# Shaping an antibody Fv against a DUF3850 protein

The target, a DUF3850 domain-containing protein from Flavobacterium: MKHELKIYPEHYRNVLLGLKKVEVRLNNRNYQENDLLLLNEYDPNKQKYTGGQVIRKVDFIIKDVAGLAHNYVVLQISKPL

The starting antibody Fv: VH: QVQLVQSGAEVKKPGSSVKVSCKASGYTFDYYIVSWVRQAPGQGLEWMGRINPSYDITNYAQKFQGRVTITADKSTSTAYMELSSLRSEDTAVYYCARQSYEPGTRNYLEYWGQGTTVTVSS VL: QSVLTQPPSASGTPGQRVTISCSGSSSNSDLYSVNWYQQLPGTAPKLLIYDNNKRLRGVPDRFSGSKSGTSASLAISGLQSEDEADYYCAANDLVLQTTVFGGGIKLTVL

Computed backbone of the complex, before any changes:
């Protein structure tokens, strides 16, 4: 499954640079391992999508842990091959 | 009105470097990616690389890795492409192009510079 | 890196419809969205079609794009002599953050 998602500029840059290897998301999409995330950069200060786009693969899913808001998941991501 | 104006034609010797400029106007320069595309005489378009001026993040086609350097100067709204270790097969017209985007789609190269002819001869 | 393949040439007569093809490599992600460029002799490329089938503003509706699987097509109806040009398909690689062009197709109007 491919999910089109909004991502804010600082997180987008860090995903591109390989510094950010997780995404914290409301699980309203029933994310599965091996799903693809198309991350679309949205700048809230400019109120526009910038055109920044990057694909990542979900490797692992963390849920129901202390400190994580209800119905949220942590998606471990990597470059698909 | 979006406009990309490139530097003038150059004649270079093998083994040297060339740096082509691309001056942008009519939009906010660091909001948009600039790509560089070349075309040898009688040949097709060849994408070389790009820069995101907001982050100074570059991406290069594998063929040009190690020889091409793309930079941007936000204060002058100018992108640059430098190609080193020039060979006769690098004789080409070099274009800059600004990337555009419509939400729900993928990126495309909407605005193009006029092209810069680089001739590499001994 | 992805490869886009186009035949080297095509031809048609004025008033007719011609279809120009573009085929992707084994990686189908690079053909999820195809752009089409026209290049008249001695000029910079001009974007015609983006996102498979969307015409850029000011492009006549006789230009249309389509995509099916790994194949994309640019159709030109009501062919005119000024349509004689080189045509390129292009796609993005969102993993590598690169772009690839097809080899181009020379369209002759007879």
């Amino acid at each position: 499954m491919k999910h089109e998602l909004k991502i804010y500029p600082e997180h987008y840059r860090n995903v591109l640079l390989g510094l950010k290897k997780v995404e914290v998301r409301l699980n309203n999409r029933n994310y599965q391992e091996n799903d693809l995330l198309l991350l679309n950069e949205y700048d809230p200060n400019k109120q526009k999508y910038t055109g920044g786009q990057v694909i990542r693969k979900v490797d692992f899913i963390i849920k129901d842990v202390a400190g994580l808001a209800h119905n949220y998941v942590v998606l471990q991501i990597s470059k698909p091959l | 009105q979006v406009q990309l104006v490139q530097s003038g034609a150059e004649v270079k010797k093998p083994g040297s470097s060339v740096k082509v400029s691309c001056k942008a106007s009519g939009y906010t320069f660091d909001y948009y990616i600039v790509s560089w595309v070349r075309q040898a005489p009688g040949q097709g378009l060849e994408w070389m690389g790009r820069i995101n001026p907001s982050y100074d993040i570059t991406n290069y086609a594998q063929k040009f890795q190690g020889r091409v350097t793309i930079t941007a100067d936000k204060s002058t709204s100018t992108a640059y492409m430098e190609l080193s270790s020039l060979r006769s097969e690098d004789t080409a017209v070099y274009y800059c192009a600004r990337q555009s985007y419509e939400p729900g789609t993928r990126n495309y190269l909407e605005y193009w510079g006029q092209g810069t002819t680089v001739t590499v001869s001994s | 890196q992805s490869v886009l393949t186009q035949p080297p040439s095509a031809s048609g007569t004025p008033g007719q419809r011609v279809t120009i093809s573009c085929s992707g490599s084994s990686s189908n992600s690079d053909l999820y969205s195809v752009n089409w460029y026209q290049q008249l002799p001695g000029t910079a490329p001009k974007l015609l079609i983006y996102d498979n089938n969307k015409r850029l503003r000011g492009v006549p509706d006789r230009f249309s794009g389509s995509k099916s699987g790994t194949s994309a097509s640019l159709a030109i109806s009501g062919l005119q002599s000024e349509d004689e040009a080189d045509y390129y398909c292009a796609a993005n690689d969102l993993v590598l953050q690169t772009t690839v062009f097809g080899g181009g197709i020379k369209l002759t109007v007879l």

The site spans a target helix bearing Tyr12, Arg13 and Leu16, the strands and loops from Glu41 to Ile55, and a patch at Lys79 and Pro80. Binder residues carry HC or LC for heavy or light chain; all others belong to the target. Numbering is sequential along each chain.

All structures and binding effects here are computed, and none has been tested experimentally. Each variant is made from, and compared with, the incumbent, the best design so far.

## The central strands and their flanks

What do HC Asn107→Asp and LC Asn53→Ser do to the starting design?

Predicted affinity decreases sharply, and neither mutation is kept. HC Asn107 hydrogen-bonds to Gln53 and the Gly51 backbone, while LC Asn53 has no stable contact. Aspartate lacks the amide's hydrogen-bond donor, a plausible cause, but the variant has no reliable modeled pose in which to check this.

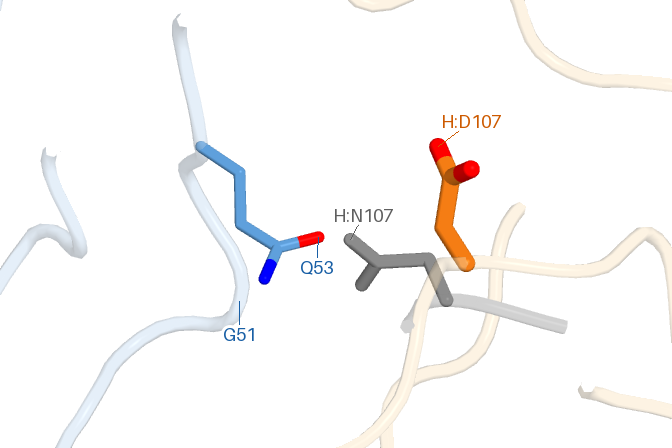
HC Asn107→Asp beside Gly51 and Gln53, with the old side chain gray, the new one orange and target residues blue. The close-ups each come from a single predicted structure, whose polar contacts are dashed; the text counts only contacts that most of the models share.

What follows from HC Ile33→Tyr, HC Val34→Leu and HC Asn52→Tyr?

Together they are predicted to strengthen binding, giving a new incumbent. None of the old residues holds a steady contact. Now HC Tyr33 hydrogen-bonds to Glu41, HC Tyr52 hydrogen-bonds to Asp43, and both rest against Thr50. HC Leu34 stays out of contact. The tyrosines' reach probably helps, although no mutation is isolated.

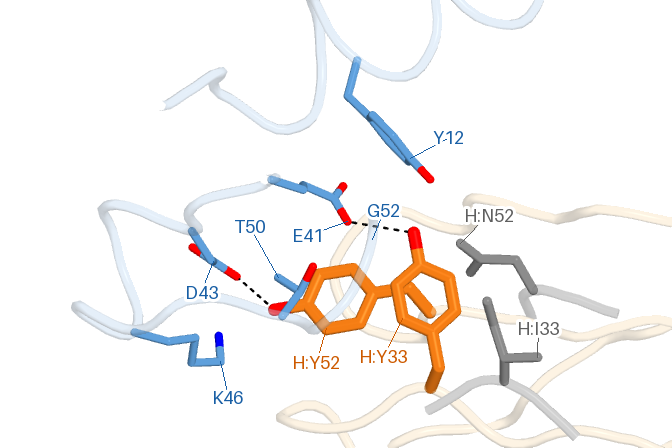
HC Ile33→Tyr and HC Asn52→Tyr near Glu41, Asp43 and Thr50.

How do HC Tyr31→Glu, LC Leu56→Pro and LC Leu96→Glu fare?

Predicted affinity increases, and all three carry forward. HC Glu31 keeps the tyrosine's contact with Lys46 and Lys48 and adds a salt bridge to Lys48. LC Glu96 pairs with Lys79, where leucine had no partner; LC Pro56 makes no lasting contact. Matching surface lysines with acids likely explains the gain.

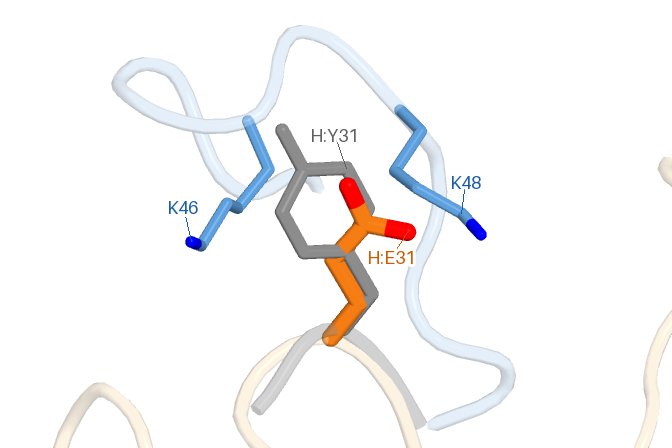
HC Tyr31→Glu beside Lys46 and Lys48.

What happens with HC Asp30→Gly and LC Leu94→Tyr?

The pair is predicted to weaken binding greatly. Glycine gives up a salt bridge to Lys46. LC Tyr94 preserves leucine's contacts with Gln53 and Ile55 and adds a hydrogen bond to Gln53, but HC Tyr52 loses Asp43. The losses apparently outweigh the additions.

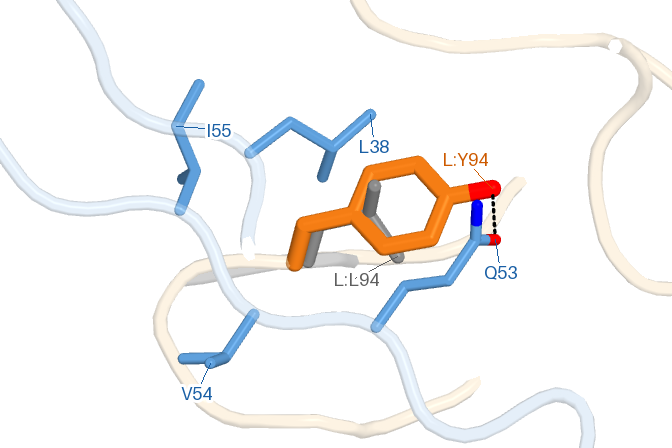
LC Leu94→Tyr among Leu38, Gln53, Val54 and Ile55.

How does the interface respond to HC Arg50→Trp and HC Thr105→Trp?

Predicted affinity falls steeply. HC Trp50 trades a hydrogen bond to Tyr12 for contact with Leu16. HC Trp105 spreads over Glu4, Leu38, Asn40 and Tyr49 but loses threonine's backbone hydrogen bond with Gln53. HC Tyr33 and HC Tyr52 also lose packing against Glu41 and Asp43, so the added bulk may disturb the fit elsewhere.

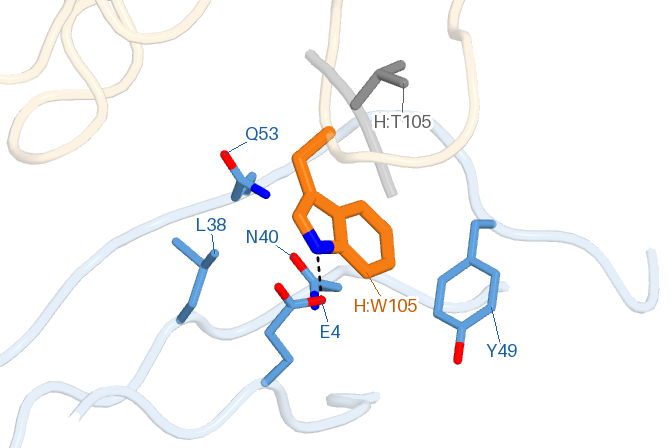
HC Thr105→Trp with Glu4, Leu38, Asn40, Tyr49 and Gln53.

## The helix and the surface around Tyr49

What comes of HC Tyr55→Arg with HC Tyr101→Gln?

Binding is predicted to weaken markedly. HC Tyr55 touches Pro9, Glu10 and Asp43 and hydrogen-bonds to Asn45; arginine keeps only Pro9. HC Tyr101 lies across Tyr49, Gly51 and Gln53, whereas glutamine meets Tyr49 and Thr50, bonding to the former's backbone. Losing either broad ring could be responsible.

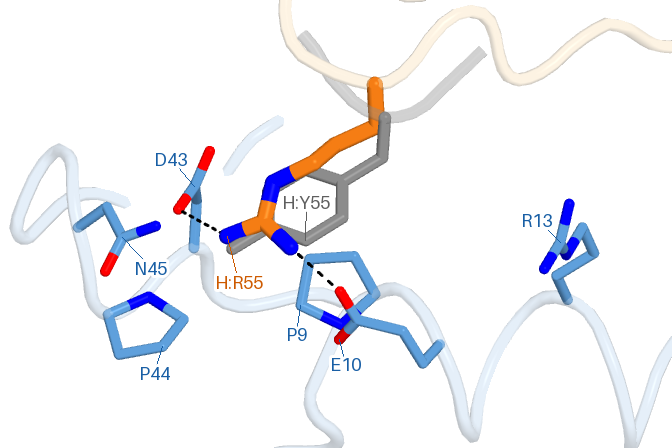
HC Tyr55→Arg near Pro9, Glu10, Asp43 and Asn45.

Where do HC Tyr101→Ser and LC Leu94→Thr lead?

Predicted affinity decreases. HC Ser101 hydrogen-bonds to Lys48 but lacks the ring's packing, and the HC Glu31 salt bridge to that lysine disappears. LC Thr94 gains a hydrogen bond to Gln53 and retains the backbone pairing with Ile55, yet no longer nestles against it. These polar contacts seem poor compensation for lost packing.

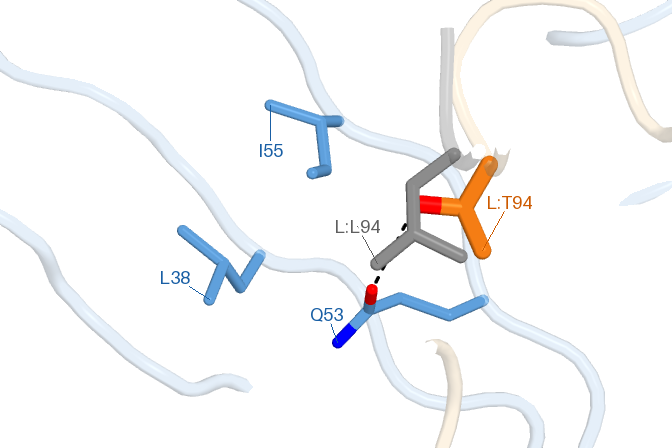
LC Leu94→Thr beside Leu38, Gln53 and Ile55.

## From Glu41 to Gly52

What is the effect of HC Tyr52→His, HC Asn59→Glu and LC Ser29→Val?

A large decrease in affinity is predicted. Histidine loses Asp43 and only grazes Thr50. HC Glu59 gains a hydrogen bond to Tyr12, but the pose shifts and HC Asp30 parts from Lys46. LC Val29, like serine, has no stable contact. Histidine may be too short to replace tyrosine here.

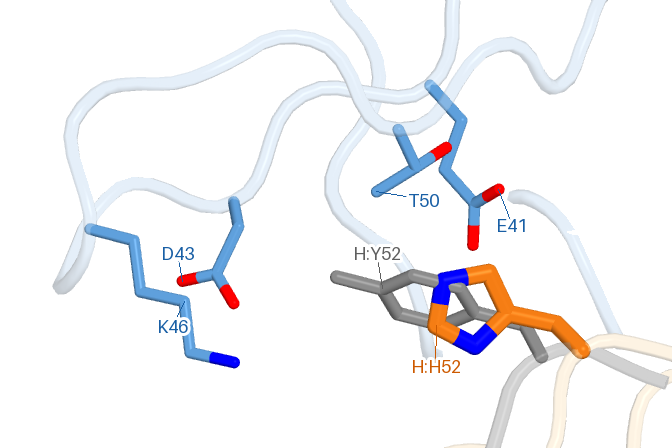
HC Tyr52→His near Glu41, Asp43 and Thr50.

How do HC Tyr32→Asn and HC Ser54→Arg affect binding?

They are predicted to weaken it substantially. HC Asn32 drops a hydrogen bond to Lys48. HC Arg54 forms a salt bridge with Asp43, which serine only brushes, but brings positive charge close to Lys46, and that lysine switches from HC Asp30 to HC Glu31. Repulsion may contribute to the loss.

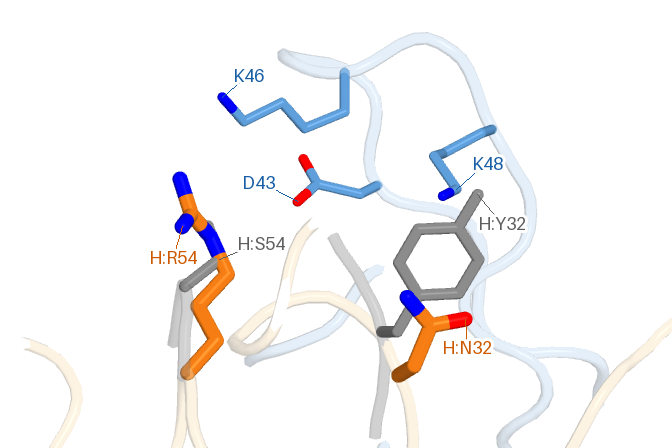
HC Ser54→Arg and HC Tyr32→Asn with Asp43, Lys46 and Lys48.

What about HC Ile57→Gln, HC Tyr101→Thr and LC Ser29→Met?

This variant lowers predicted affinity. HC Gln57 exchanges isoleucine's fit against Pro9, Tyr12 and Arg13 for a hydrogen bond to Arg13. HC Thr101 retains only Gly51, and LC Met29 does not engage the target. Reduced packing is again a likely cost.

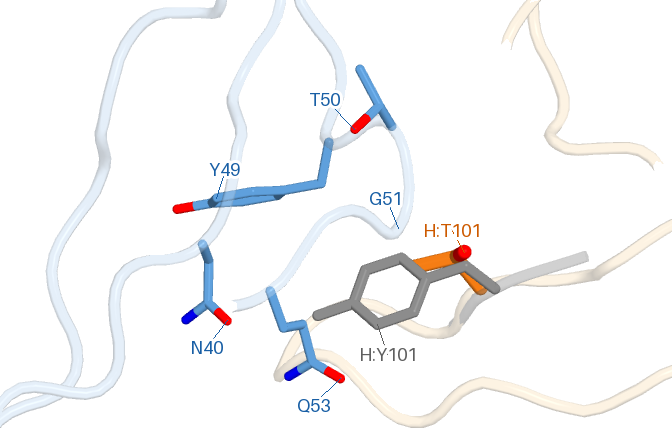
HC Tyr101→Thr beside Tyr49, Gly51 and Gln53.

What results from HC Glu31→Tyr, HC Tyr33→Thr and HC Tyr52→Asp?

Predicted affinity drops sharply. HC Tyr31 forfeits the Lys48 salt bridge, and HC Thr33 loses Glu41, Thr50 and Gly52. HC Asp52 gives up the bond to Asp43 and places negative charge near Glu41. Each change could hurt, and their shares cannot be separated.

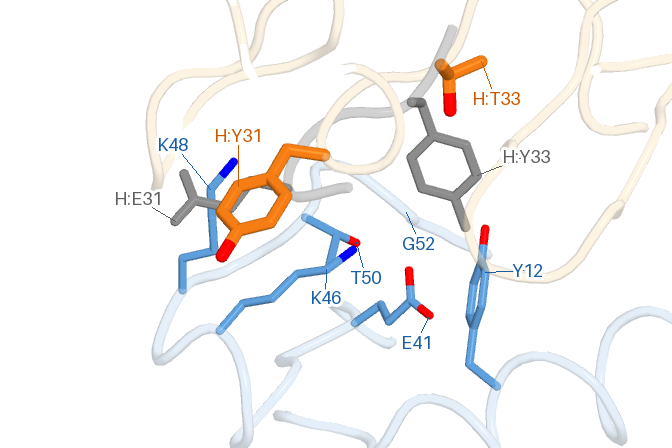
HC Glu31→Tyr and HC Tyr33→Thr near Glu41, Lys46, Lys48 and Thr50.

How does a variant with HC Arg50→Lys, HC Tyr101→Asn and LC Ser29→Gly compare?

Its predicted binding is weaker. HC Lys50 preserves the charge but loses the hydrogen bond to Tyr12. HC Asn101 touches Thr50 in place of Tyr49, Gly51 and Gln53, while LC Gly29 finds no partner. The result fits a preference for a ring at HC position 101.

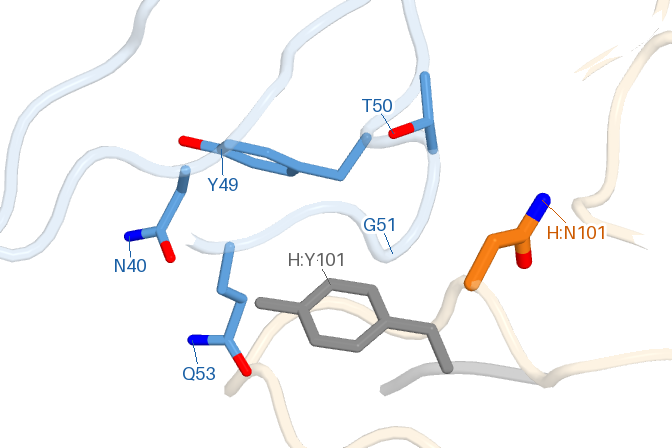
HC Tyr101→Asn with Tyr49, Thr50, Gly51 and Gln53.

What do HC Tyr52→Phe and LC Ser29→Leu change?

They are predicted to weaken binding greatly. Phenylalanine still rests on Thr50 but lacks the hydroxyl that bonds to Asp43. Neither residue at LC position 29 contacts the target steadily, so the hydroxyl is the likelier explanation, though an indirect light-chain effect remains possible.

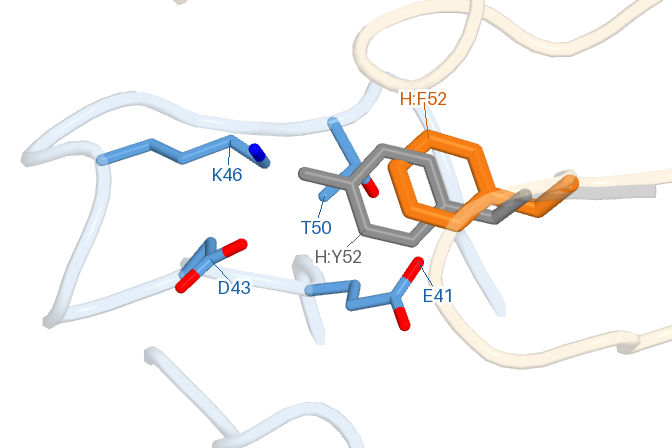
HC Tyr52→Phe beside Glu41, Asp43 and Thr50.

What is the outcome of HC Tyr32→Phe, HC Asp56→Pro and HC Gln99→Leu?

Predicted affinity is essentially unchanged, and the incumbent stays. HC Phe32 loses the hydrogen bond to Lys48, HC Pro56 loses a glancing contact with Arg13, and HC Leu99 skims Thr50 and Gly51 as glutamine does. The lost contacts may matter little, or be offset by new ones such as HC Tyr55 bonding to Asp43.

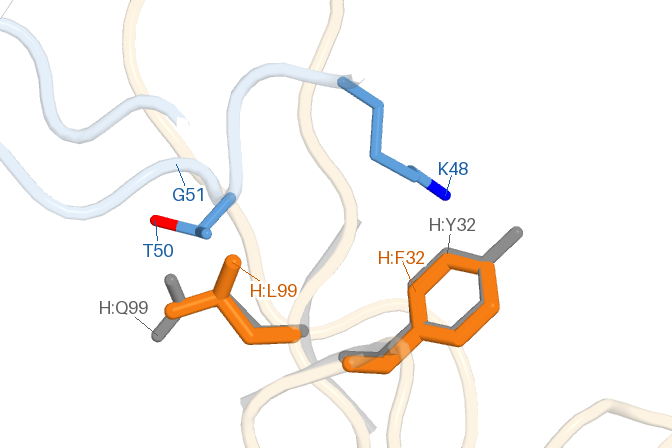
HC Gln99→Leu and HC Tyr32→Phe near Lys48, Thr50 and Gly51.

How do HC Tyr52→Arg and LC Gln97→Asn perform?

Predicted affinity increases, making this variant the incumbent. HC Arg52 keeps the Thr50 contact and replaces tyrosine's hydrogen bond with salt bridges to Glu41 and Asp43. LC Asn97 stays against Leu16, leaves Val54, and hydrogen-bonds to Tyr12 and the Gln53 backbone, while HC Arg50 releases Tyr12. Either mutation, or both, could supply the gain.

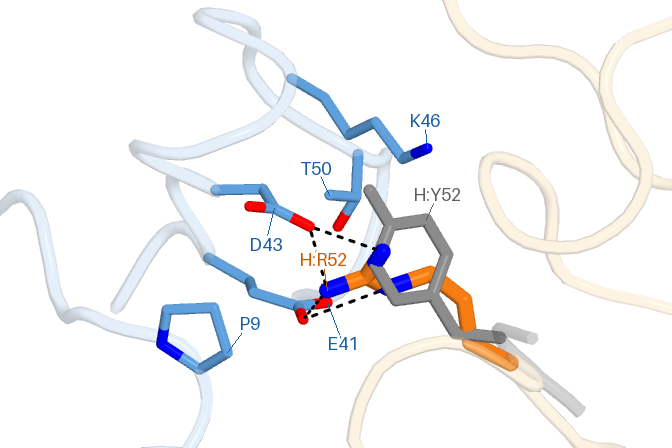
HC Tyr52→Arg with Glu41, Asp43 and Thr50.

## The whole interface

This last incumbent is the best design overall, with predicted affinity far above the start. It carries HC Tyr31→Glu, HC Ile33→Tyr, HC Val34→Leu, HC Asn52→Arg, LC Leu56→Pro, LC Leu96→Glu and LC Gln97→Asn.

Its sequence: VH: QVQLVQSGAEVKKPGSSVKVSCKASGYTFDEYYLSWVRQAPGQGLEWMGRIRPSYDITNYAQKFQGRVTITADKSTSTAYMELSSLRSEDTAVYYCARQSYEPGTRNYLEYWGQGTTVTVSS VL: QSVLTQPPSASGTPGQRVTISCSGSSSNSDLYSVNWYQQLPGTAPKLLIYDNNKRPRGVPDRFSGSKSGTSASLAISGLQSEDEADYYCAANDLVENTTVFGGGIKLTVL

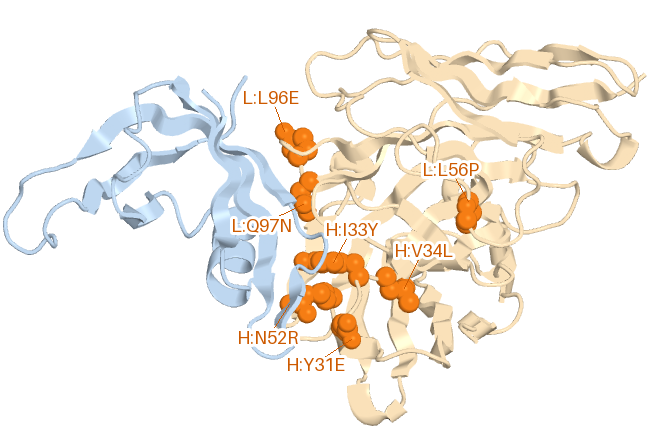
The final complex, with the target pale blue, the binder pale orange and side chains that differ from the start as orange spheres.

The predictions favor long hydrogen-bond donors facing Glu41 and Asp43: HC Tyr33, and arginine or tyrosine at HC position 52. They also favor acids opposite the surrounding lysines, with HC Asp30 at Lys46, HC Glu31 at Lys48 and LC Glu96 at Lys79.

The preferred packing comes from aromatic and aliphatic side chains: HC Tyr55 and HC Ile57 on the helix, HC Tyr101 over Tyr49 and Gly51, and LC Leu94 and LC Val95 along Ile55. A short amide, LC Asn97, suits the space by Tyr12 and Gln53.

The predictions disfavor acids at HC positions 52 and 107, histidine or phenylalanine at HC position 52, positive charge beside Lys46, paired tryptophans at HC positions 50 and 105, and polar replacements for the packing residues. Because every variant combines mutations, these preferences for individual positions remain inferences.